# A nanobody against a winged helix-turn-helix regulator

The target is a winged helix-turn-helix transcriptional regulator from *Kitasatospora purpeofusca*, or possibly one domain of it.

Target sequence: MTRSQAARTNVCGVTAVVAVIDGRWKTSLLWLLESGPQRPAEIRRRLPGLSEKVLTQALREMESDGLVHREVHDVLPLKTVYSLTDFGRRLCDALGPVSDLGHERLDRMTAERAEQAEQAVEAERAAQAGPSVS

Starting nanobody, numbered sequentially along its chain: QVQLQESGGGLVQAGGSLRLSCAVSGSGFRIALDDWYRQAPGKQRELVASLFMRNITSYADSVKGRFTITRDNAKNTVYLQMNSLKPEDTAVYYCHAKTGRSGRRGGGEDYWGQGTQVTVSS

In silico complex, binder last:
């Protein structure tokens, strides 16, 4: 069963949305395009590790799912520009509270790691302050 | 709205270092992208470094390994640490920010600082 087929057989709207942004790069692409239209080269400069082949495939899938619009400018050199559709922008708006919650969790994790690092430093200082061999 | 103020530019000898700062002020916004651009005389403005989604950084090939972009969220300030400077790094450096969701009035808005001159003497 494909990702799209699973979404069509499930009546939950959240599952349907997750299906169109599922994958390593699509949420990053969605948020990058929320900031405005982008050319493929601009996208790749901002997302290290994203190959041209993977980007092309992801954008085609997002276009097929109605999230992005592809425009070809016929001025030399030819330029392909991607932008969000109205549905894509509405999806970004709907995901805003989810992103806020995610950022809250990320901030908590950072604070916990900082506290653990401080405890580790203090424990090491205590161990170094222990008896020395004279 | 959103205001960007660069500082830290100046004259430095080749091989030296500078740290540029971009203080971001304003309310009712969230920054989606933080960038540093530069423009040498007679050349087009080029993207030098970018910070996306807190920890996704990218750099122009000409500055990789020498420049580092960071953000201090508490101070709402973006930095560009520039090491091992070369005469070809001489340019006006601009900080740039794009807003995210807070820009419900259409796509994200672009904000630019006024620029700070970096001059690297040989």
């Amino acid at each position: 069963m494909t990702r799209s087929q699973a979404a069509r057989t499930n009546v939950c709207g959240v599952t349907a949305v997750v299906a169109v942004i599922d994958g390593r790069w699509k949420t990053s692409l969605l948020w990058l395009l929320e900031s405005g239209p982008q050319r493929p080269a601009e996208i790749r400069r901002r997302l290290p590790g994203l190959s041209e082949k993977v980007l092309t495939q992801a954008l085609r899938e997002m276009e097929s799912d109605g999230l992005v619009h592809r425009e070809v400018h016929d001025v030399l050199p030819l330029k392909t520009v991607y932008s969000l559709t109205d549905f894509g922008r509405r999806l970004c708006d709907a995901l805003g509270p989810v992103s806020d919650l995610g950022h809250e969790r990320l901030d908590r994790m950072t604070a916990e790691r900082a506290e653990q690092a401080e405890q580790a430093v203090e424990a090491e200082r205590a161990a170094q302050a222990g008896p020395s061999v004279s | 709205q959103v205001q960007l103020q660069e500082s830290g530019g100046g004259l430095v000898q080749a091989g030296g270092s500078l740290r540029l700062s971009c203080a971001v002020s304003g309310s009712g916004f969230r920054i989606a992208l933080d960038d540093w651009y530069r423009q040498a005389p007679g050349k087009q403005r080029e993207l030098v470094a970018s910070l996306f989604m807190r920890n996704i950084t990218s750099y122009a090939d000409s500055v990789k390994g020498r420049f580092t972009i960071t953000r201090d969220n508490a101070k709402n300030t973006v930095y560009l640490q520039m090491n091992s400077l070369k005469p070809e790094d001489t340019a006006v450096y601009y900080c740039h920010a794009k807003t995210g969701r807070s820009g419900r009035r259409g796509g994200g808005e672009d904000y630019w600082g006024q620029g700070t001159q970096v001059t690297v003497s040989s």

Every structure and outcome below reflects a computed view of the interface, not a laboratory measurement.

## 1. T57I and G107E

In the starting nanobody, the first incumbent, Thr57 of CDR2 grazes target Pro48, and Gly107 of CDR3 grazes target Glu34. Combining T57I with G107E is predicted to weaken binding, so neither is kept. The mutant cannot be placed reliably on the target. Repulsion between the new glutamate and Glu34 is a plausible cause, though the replacements are not tested separately.

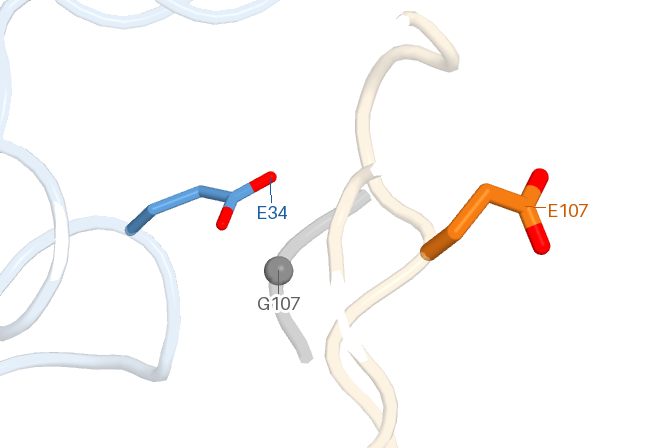
G107E near target Glu34, overlaid on the earlier pose, with the old side chain gray, the new one orange and the target blue. In every panel, a dashed line is a polar contact in that particular model; a bond that most other predictions lack is treated as absent in the text.

## 2. L33I and G108A

Binder Leu33, in CDR1, lightly touches target Ser35 and Arg46, while Gly108, in CDR3, skims target Glu34 and Ser35. Next to the incumbent, the L33I/G108A mutant is predicted to bind about equally well, and it is not adopted. Ile33 now packs against Arg46 and Ala108 against Ser35, but these closer contacts apparently add little.

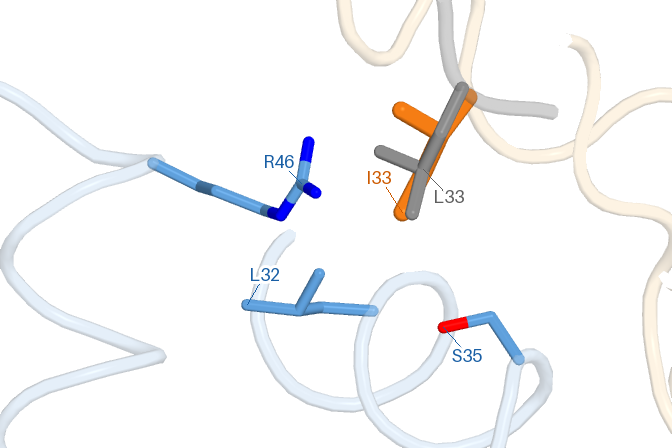
L33I beside target Leu32, Ser35 and Arg46.

## 3. R54I and T57Y

Arg54 of CDR2 lies against target His103 and forms a salt bridge with target Asp107; binder Thr57 just reaches target Pro48. The R54I/T57Y mutant is expected to bind less tightly than the incumbent, which stays. No dependable pose emerges. Isoleucine cannot pair with a carboxylate, which may explain the loss, although the bulky tyrosine could contribute.

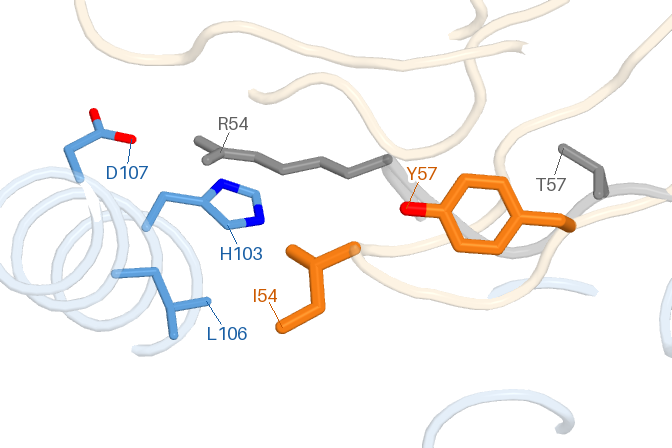
R54I and T57Y with target His103, Leu106 and Asp107.

## 4. R30N and S50K

Arg30 of CDR1 brushes target Ser99 and His103, and Ser50 of CDR2 hydrogen-bonds to target Arg46. Together, R30N and S50K greatly weaken predicted binding and are discarded. The mutant's position is uncertain. Lysine would put a long, positive side chain where a small hydroxyl meets Arg46, probably a poor match, and losing Arg30 may also matter.

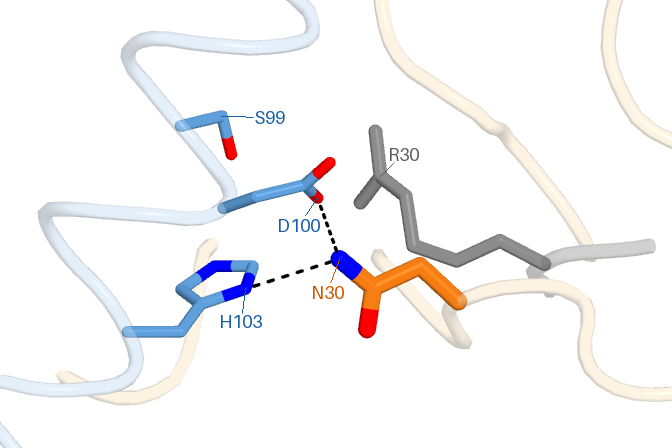
R30N near target Ser99, Asp100 and His103.

## 5. G100Y and G108H

Both CDR3 glycines make glancing contact with target Glu34, and Gly108 also with target Ser35. Against the incumbent, the G100Y/G108H mutant is modelled as binding worse, so the starting design remains. It has no well-defined placement. Two rings may crowd the loop or deny it conformations that glycine allows.

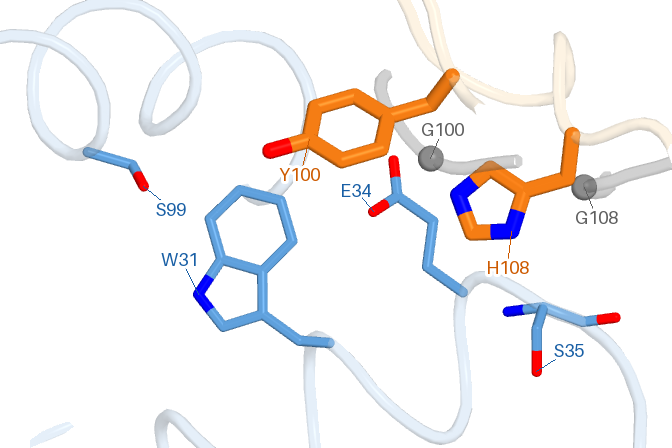
G100Y and G108H with target Trp31, Glu34, Ser35 and Ser99.

## 6. A32L and G100S

Ala32 of CDR1 has no consistent target contact, and binder Gly100 scarcely meets target Glu34. The A32L/G100S mutant is predicted to bind far more tightly than the incumbent and takes its place.

Binder Leu32 packs against target Trp31 and Ser35, and Ser100 hydrogen-bonds to Glu34. The pose shifts: binder Arg30 settles against target Gly96, while binder Met53 moves from target Ser28 to Trp31 and gains a backbone hydrogen bond to target His103. Covering the tryptophan and partnering the carboxylate probably both help, but their shares are unknown.

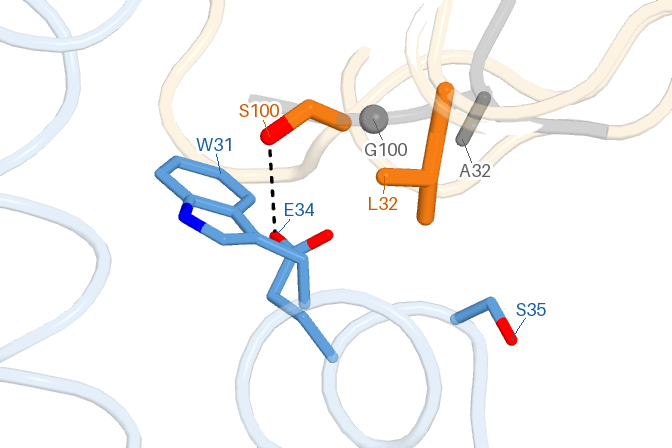
A32L and G100S with target Trp31, Glu34 and Ser35.

## 7. I56A and S100L

Ile56 of CDR2 rests on target Leu47, and binder Ser100 holds its hydrogen bond to target Glu34. I56A with S100L weakens computed binding, and the incumbent stands. Ala56 has no stable contact, and binder Ser58 stops packing against target Arg46. Leu100 lies against target Trp31 and Glu34, but that packing seemingly fails to repay the loss of the hydroxyl and the isoleucine.

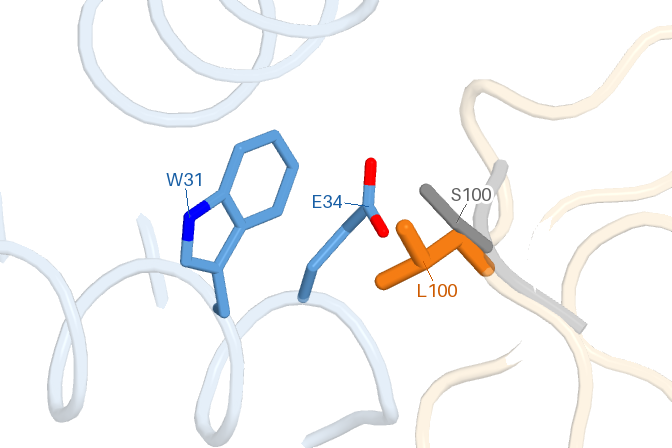
S100L beside target Trp31 and Glu34.

## 8. S100G and R101H

Both CDR3 residues hydrogen-bond to target Glu34, Arg101 through its backbone while also packing against it. Compared with the incumbent, the S100G/R101H mutant is predicted to bind worse and is set aside. Gly100 and His101 only graze Glu34, the histidine also brushing target Asp93. Binder Arg30 loses its packing with target Gly96, and binder Met53 its bond to target His103. The bonds to Glu34 may therefore help steady the wider interface.

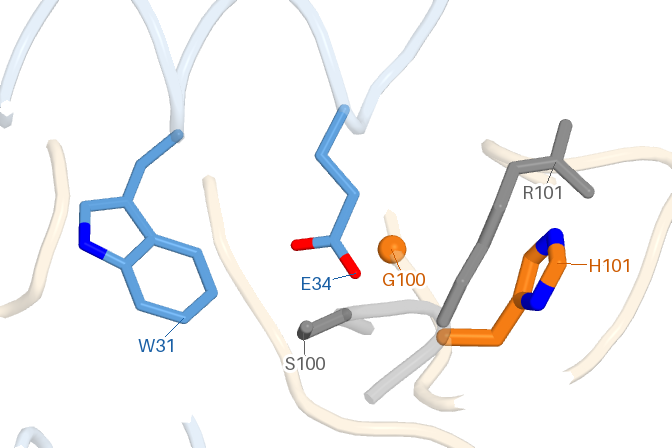
S100G and R101H with target Trp31 and Glu34.

## 9. F52L and E109Q

Phe52 of CDR2 sits among target Ser28, Trp31, Leu32 and Leu47, whereas Glu109 of CDR3 has no regular partner. The F52L/E109Q mutant is expected to bind more tightly and becomes the incumbent.

Leu52 keeps target Trp31 and Leu32, and Gln109 remains unengaged. Binder Arg30 gains a hydrogen bond to the backbone of target Gly96, while binder Ser58 loses one to that of target Arg45. A smaller hydrophobic residue may let the surfaces settle differently, but removing a negative charge could also help.

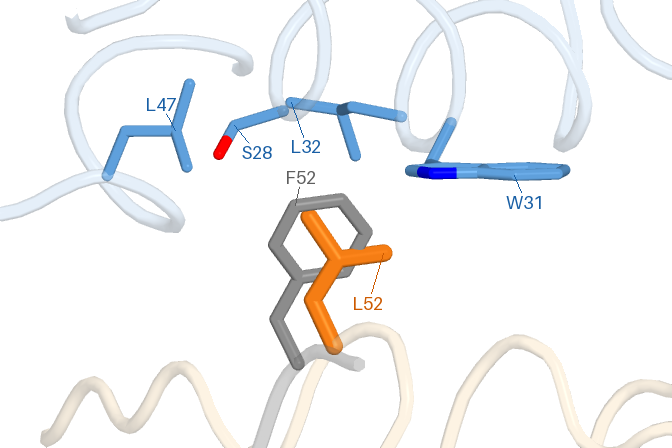
F52L among target Ser28, Trp31, Leu32 and Leu47.

## 10. L32T and L52I

Binder Leu32 covers target Trp31, Glu34 and Ser35, and binder Leu52 meets target Trp31 and Leu32. L32T with L52I sharply weakens predicted binding, so both leucines stay. Thr32 merely skims Glu34 and Ser35, and Ile52 retains only Trp31. Binder Arg30 and Arg54 lose their hydrogen bonds to target Gly96 and His103. Both new side chains branch next to the backbone and probably lack leucine's fit against this helix.

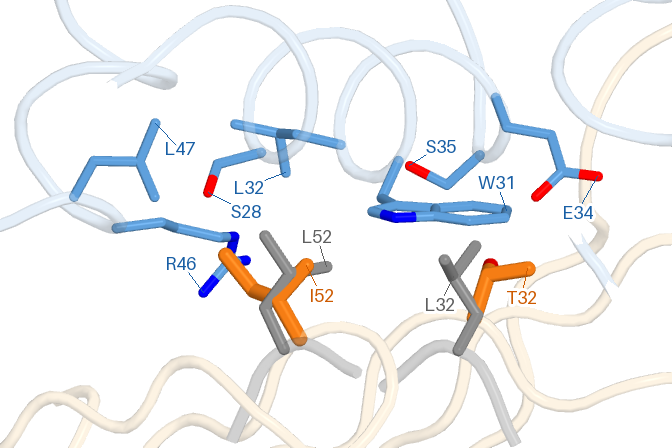
L32T and L52I with target Ser28, Trp31, Leu32, Glu34 and Ser35.

## 11. L32P and S58K

Binder Leu32 lies against target Trp31, Glu34 and Ser35, and Ser58 of CDR2 against target Arg46 and Pro48. Next to the incumbent, the L32P/S58K mutant is predicted to bind far worse and is dropped. No trustworthy arrangement is found. Proline could distort CDR1 and uncover the tryptophan, while lysine would bring positive charge toward target Arg45 and Arg46.

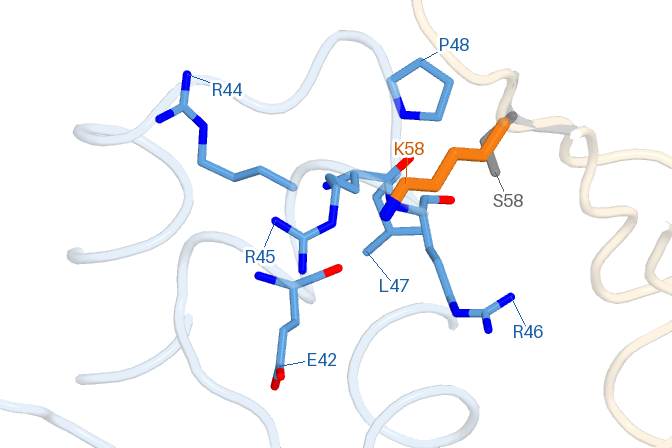
S58K overlaid on the earlier pose, near target Arg44, Arg45, Arg46 and Pro48.

## 12. R54L and S100F

Binder Arg54 now packs against and hydrogen-bonds to target His103, while binder Ser100 bonds to target Glu34. The R54L/S100F mutant is modelled as binding much less tightly than the incumbent, which is retained. Leu54 still touches His103, and Phe100 lies against target Trp31 and Glu34, but both hydrogen bonds vanish, as do those from binder Arg30 and Arg101. Nonpolar contact appears a poor substitute for these polar links.

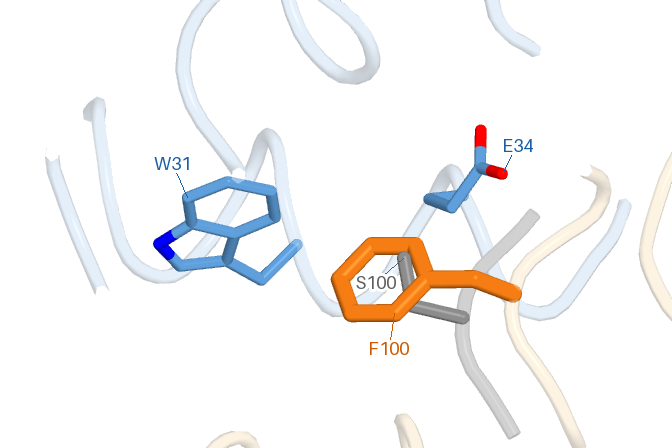
S100F beside target Trp31 and Glu34.

## 13. T57I and R104P

Binder Thr57 sits at the fringe of target Pro48, and Arg104 of CDR3 makes no lasting contact. T57I with R104P improves predicted binding, and both are carried forward.

Neither new residue gains a contact, but the binder's framework residues Tyr37 and Leu47 engage target Arg46, by a hydrogen bond and packing respectively. Local contacts do not explain the gain; proline may act indirectly by stiffening CDR3. T57I also appears in the unsuccessful first mutant, so its companion or the background evidently matters.

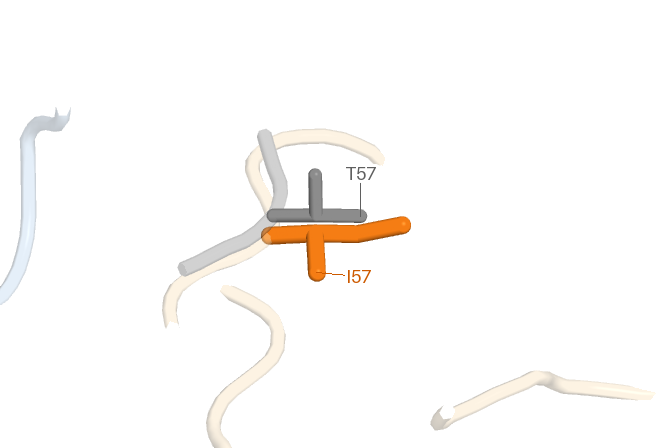
T57I, with no target residue near enough to be drawn.

## 14. R54K and I56P

Binder Arg54 bonds to target His103, and binder Ile56 now rests against target Ser28. Relative to the incumbent, the R54K/I56P mutant is expected to bind worse and is not kept. Lys54 packs against His103 without the hydrogen bond, Pro56 loses steady contact, and binder Leu32 slips off target Trp31. Positive charge alone may not replace arginine's bonding geometry, although proline could equally be disturbing CDR2.

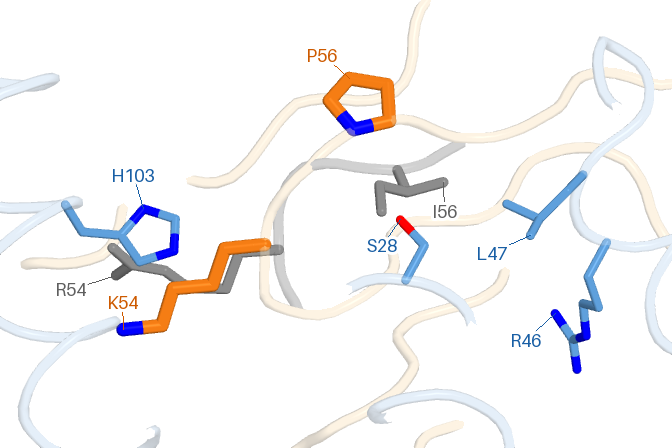
R54K and I56P with target Ser28, Arg46, Leu47 and His103.

## 15. R30N and D35G

In CDR1, Arg30 packs against target Gly96, bonds to its backbone and forms a salt bridge with target Asp100; Asp35 forms another with target Arg46. The R30N/D35G mutant is predicted to bind far less tightly than the incumbent and is rejected. Its pose is unresolved. Removing charge pairs from two separate parts of the site is the likely cause.

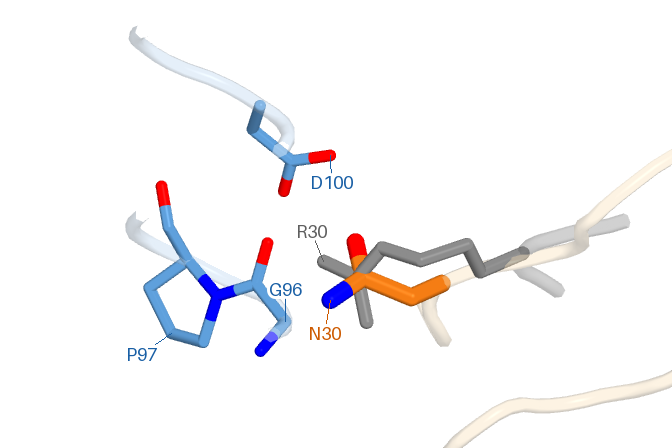
R30N near target Gly96, Pro97 and Asp100.

## 16. M53F and K98L

Met53 of CDR2 touches target Trp31 and bonds through its backbone to target His103, while Lys98 of CDR3 leans on target Ser35. M53F with K98L greatly weakens computed binding, leaving the incumbent unchanged. The geometry is too uncertain to assign contacts. A rigid ring may not fit where flexible methionine does, or the lysine's polar end may be missed.

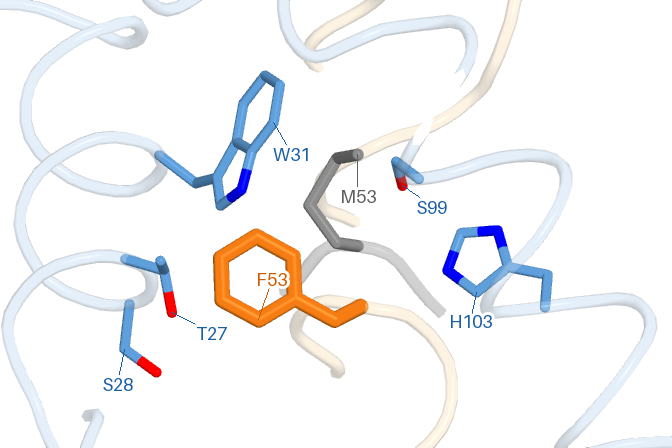
M53F among target Thr27, Ser28, Trp31, Ser99 and His103.

## 17. R30V and R54T

These binder arginines hold one helical stretch of the target, Arg30 at Gly96 and Asp100, and Arg54 at His103. Beside the incumbent, the R30V/R54T mutant is predicted to bind far worse, so both arginines remain. No convincing placement results. Valine and threonine are presumably too short to reach those partners, and neither can form a salt bridge.

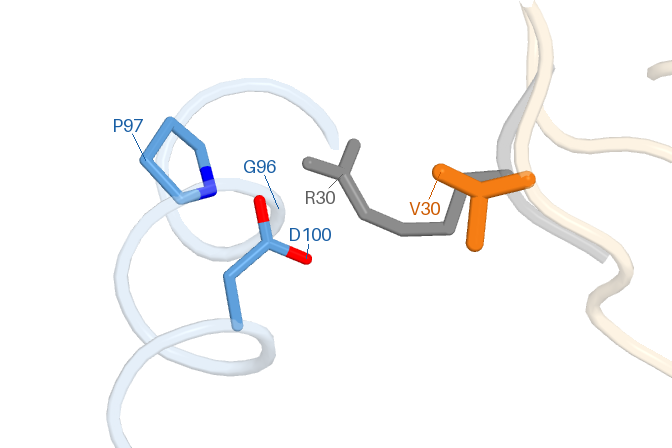
R30V overlaid on the earlier pose, near target Gly96, Pro97 and Asp100.

## 18. M53S and S102T

Binder Met53 packs against target Trp31, and Ser102 of CDR3 against target Asp93. The M53S/S102T mutant is expected to bind much less tightly than the incumbent and is discarded. Its orientation is unclear. Since both serine and phenylalanine at position 53 accompany large losses, methionine's length and flexibility may suit Trp31, though each mutant carries a second replacement.

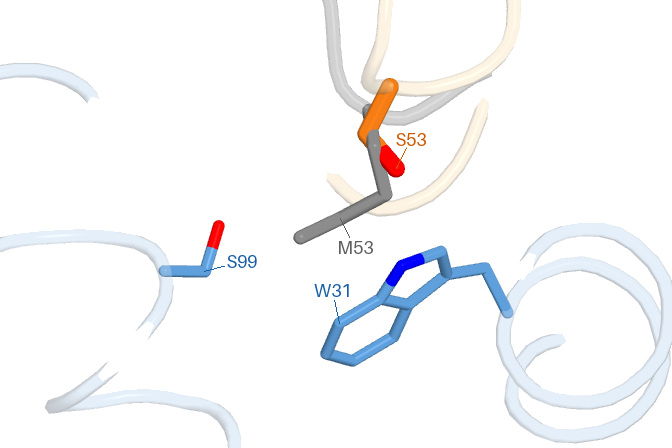
M53S near target Trp31 and Ser99.

## What the target wants from a binder

The best design is mutant 13, carrying A32L, F52L, T57I, G100S, R104P and E109Q. Its interface is modelled with confidence, and it is predicted to bind far better than the starting nanobody.

Final sequence: QVQLQESGGGLVQAGGSLRLSCAVSGSGFRILLDDWYRQAPGKQRELVASLLMRNIISYADSVKGRFTITRDNAKNTVYLQMNSLKPEDTAVYYCHAKTSRSGPRGGGQDYWGQGTQVTVSS

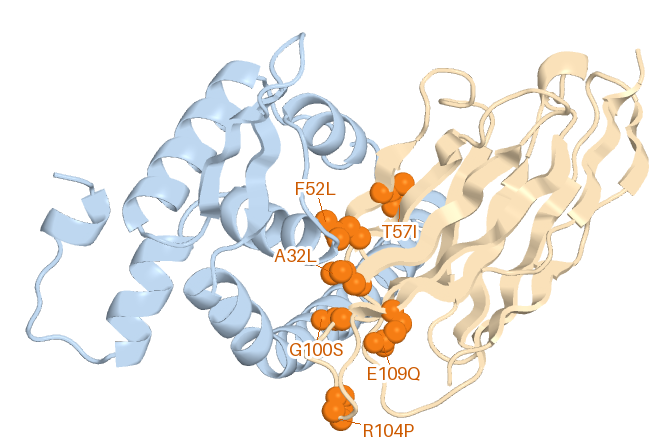
The final complex, with the target pale blue, the binder pale orange and side chains that differ from the start as orange spheres.

Around target Trp31, the predictions favor flexible hydrophobic side chains: leucine at binder positions 32 and 52 and methionine at 53, with Ile56 against neighboring target Ser28. Target Glu34 is best served by a small hydrogen-bond donor, binder Ser100, together with the backbone of binder Arg101, whose side chain pairs with target Asp93.

The predictions also favor arginine at binder positions 30 and 54, reaching target Gly96, Asp100 and His103. Target Arg46 is met by an acid and hydroxyls, from binder Asp35, Tyr37 and Ser50.

They disfavor lysine at binder positions 50 and 58, bulky residues at 100, proline at 32 or 56, and shortening the contact arginines. Because every replacement is tested in a pair, these preferences are inferences, firmest where several mutants agree, as at positions 54 and 100.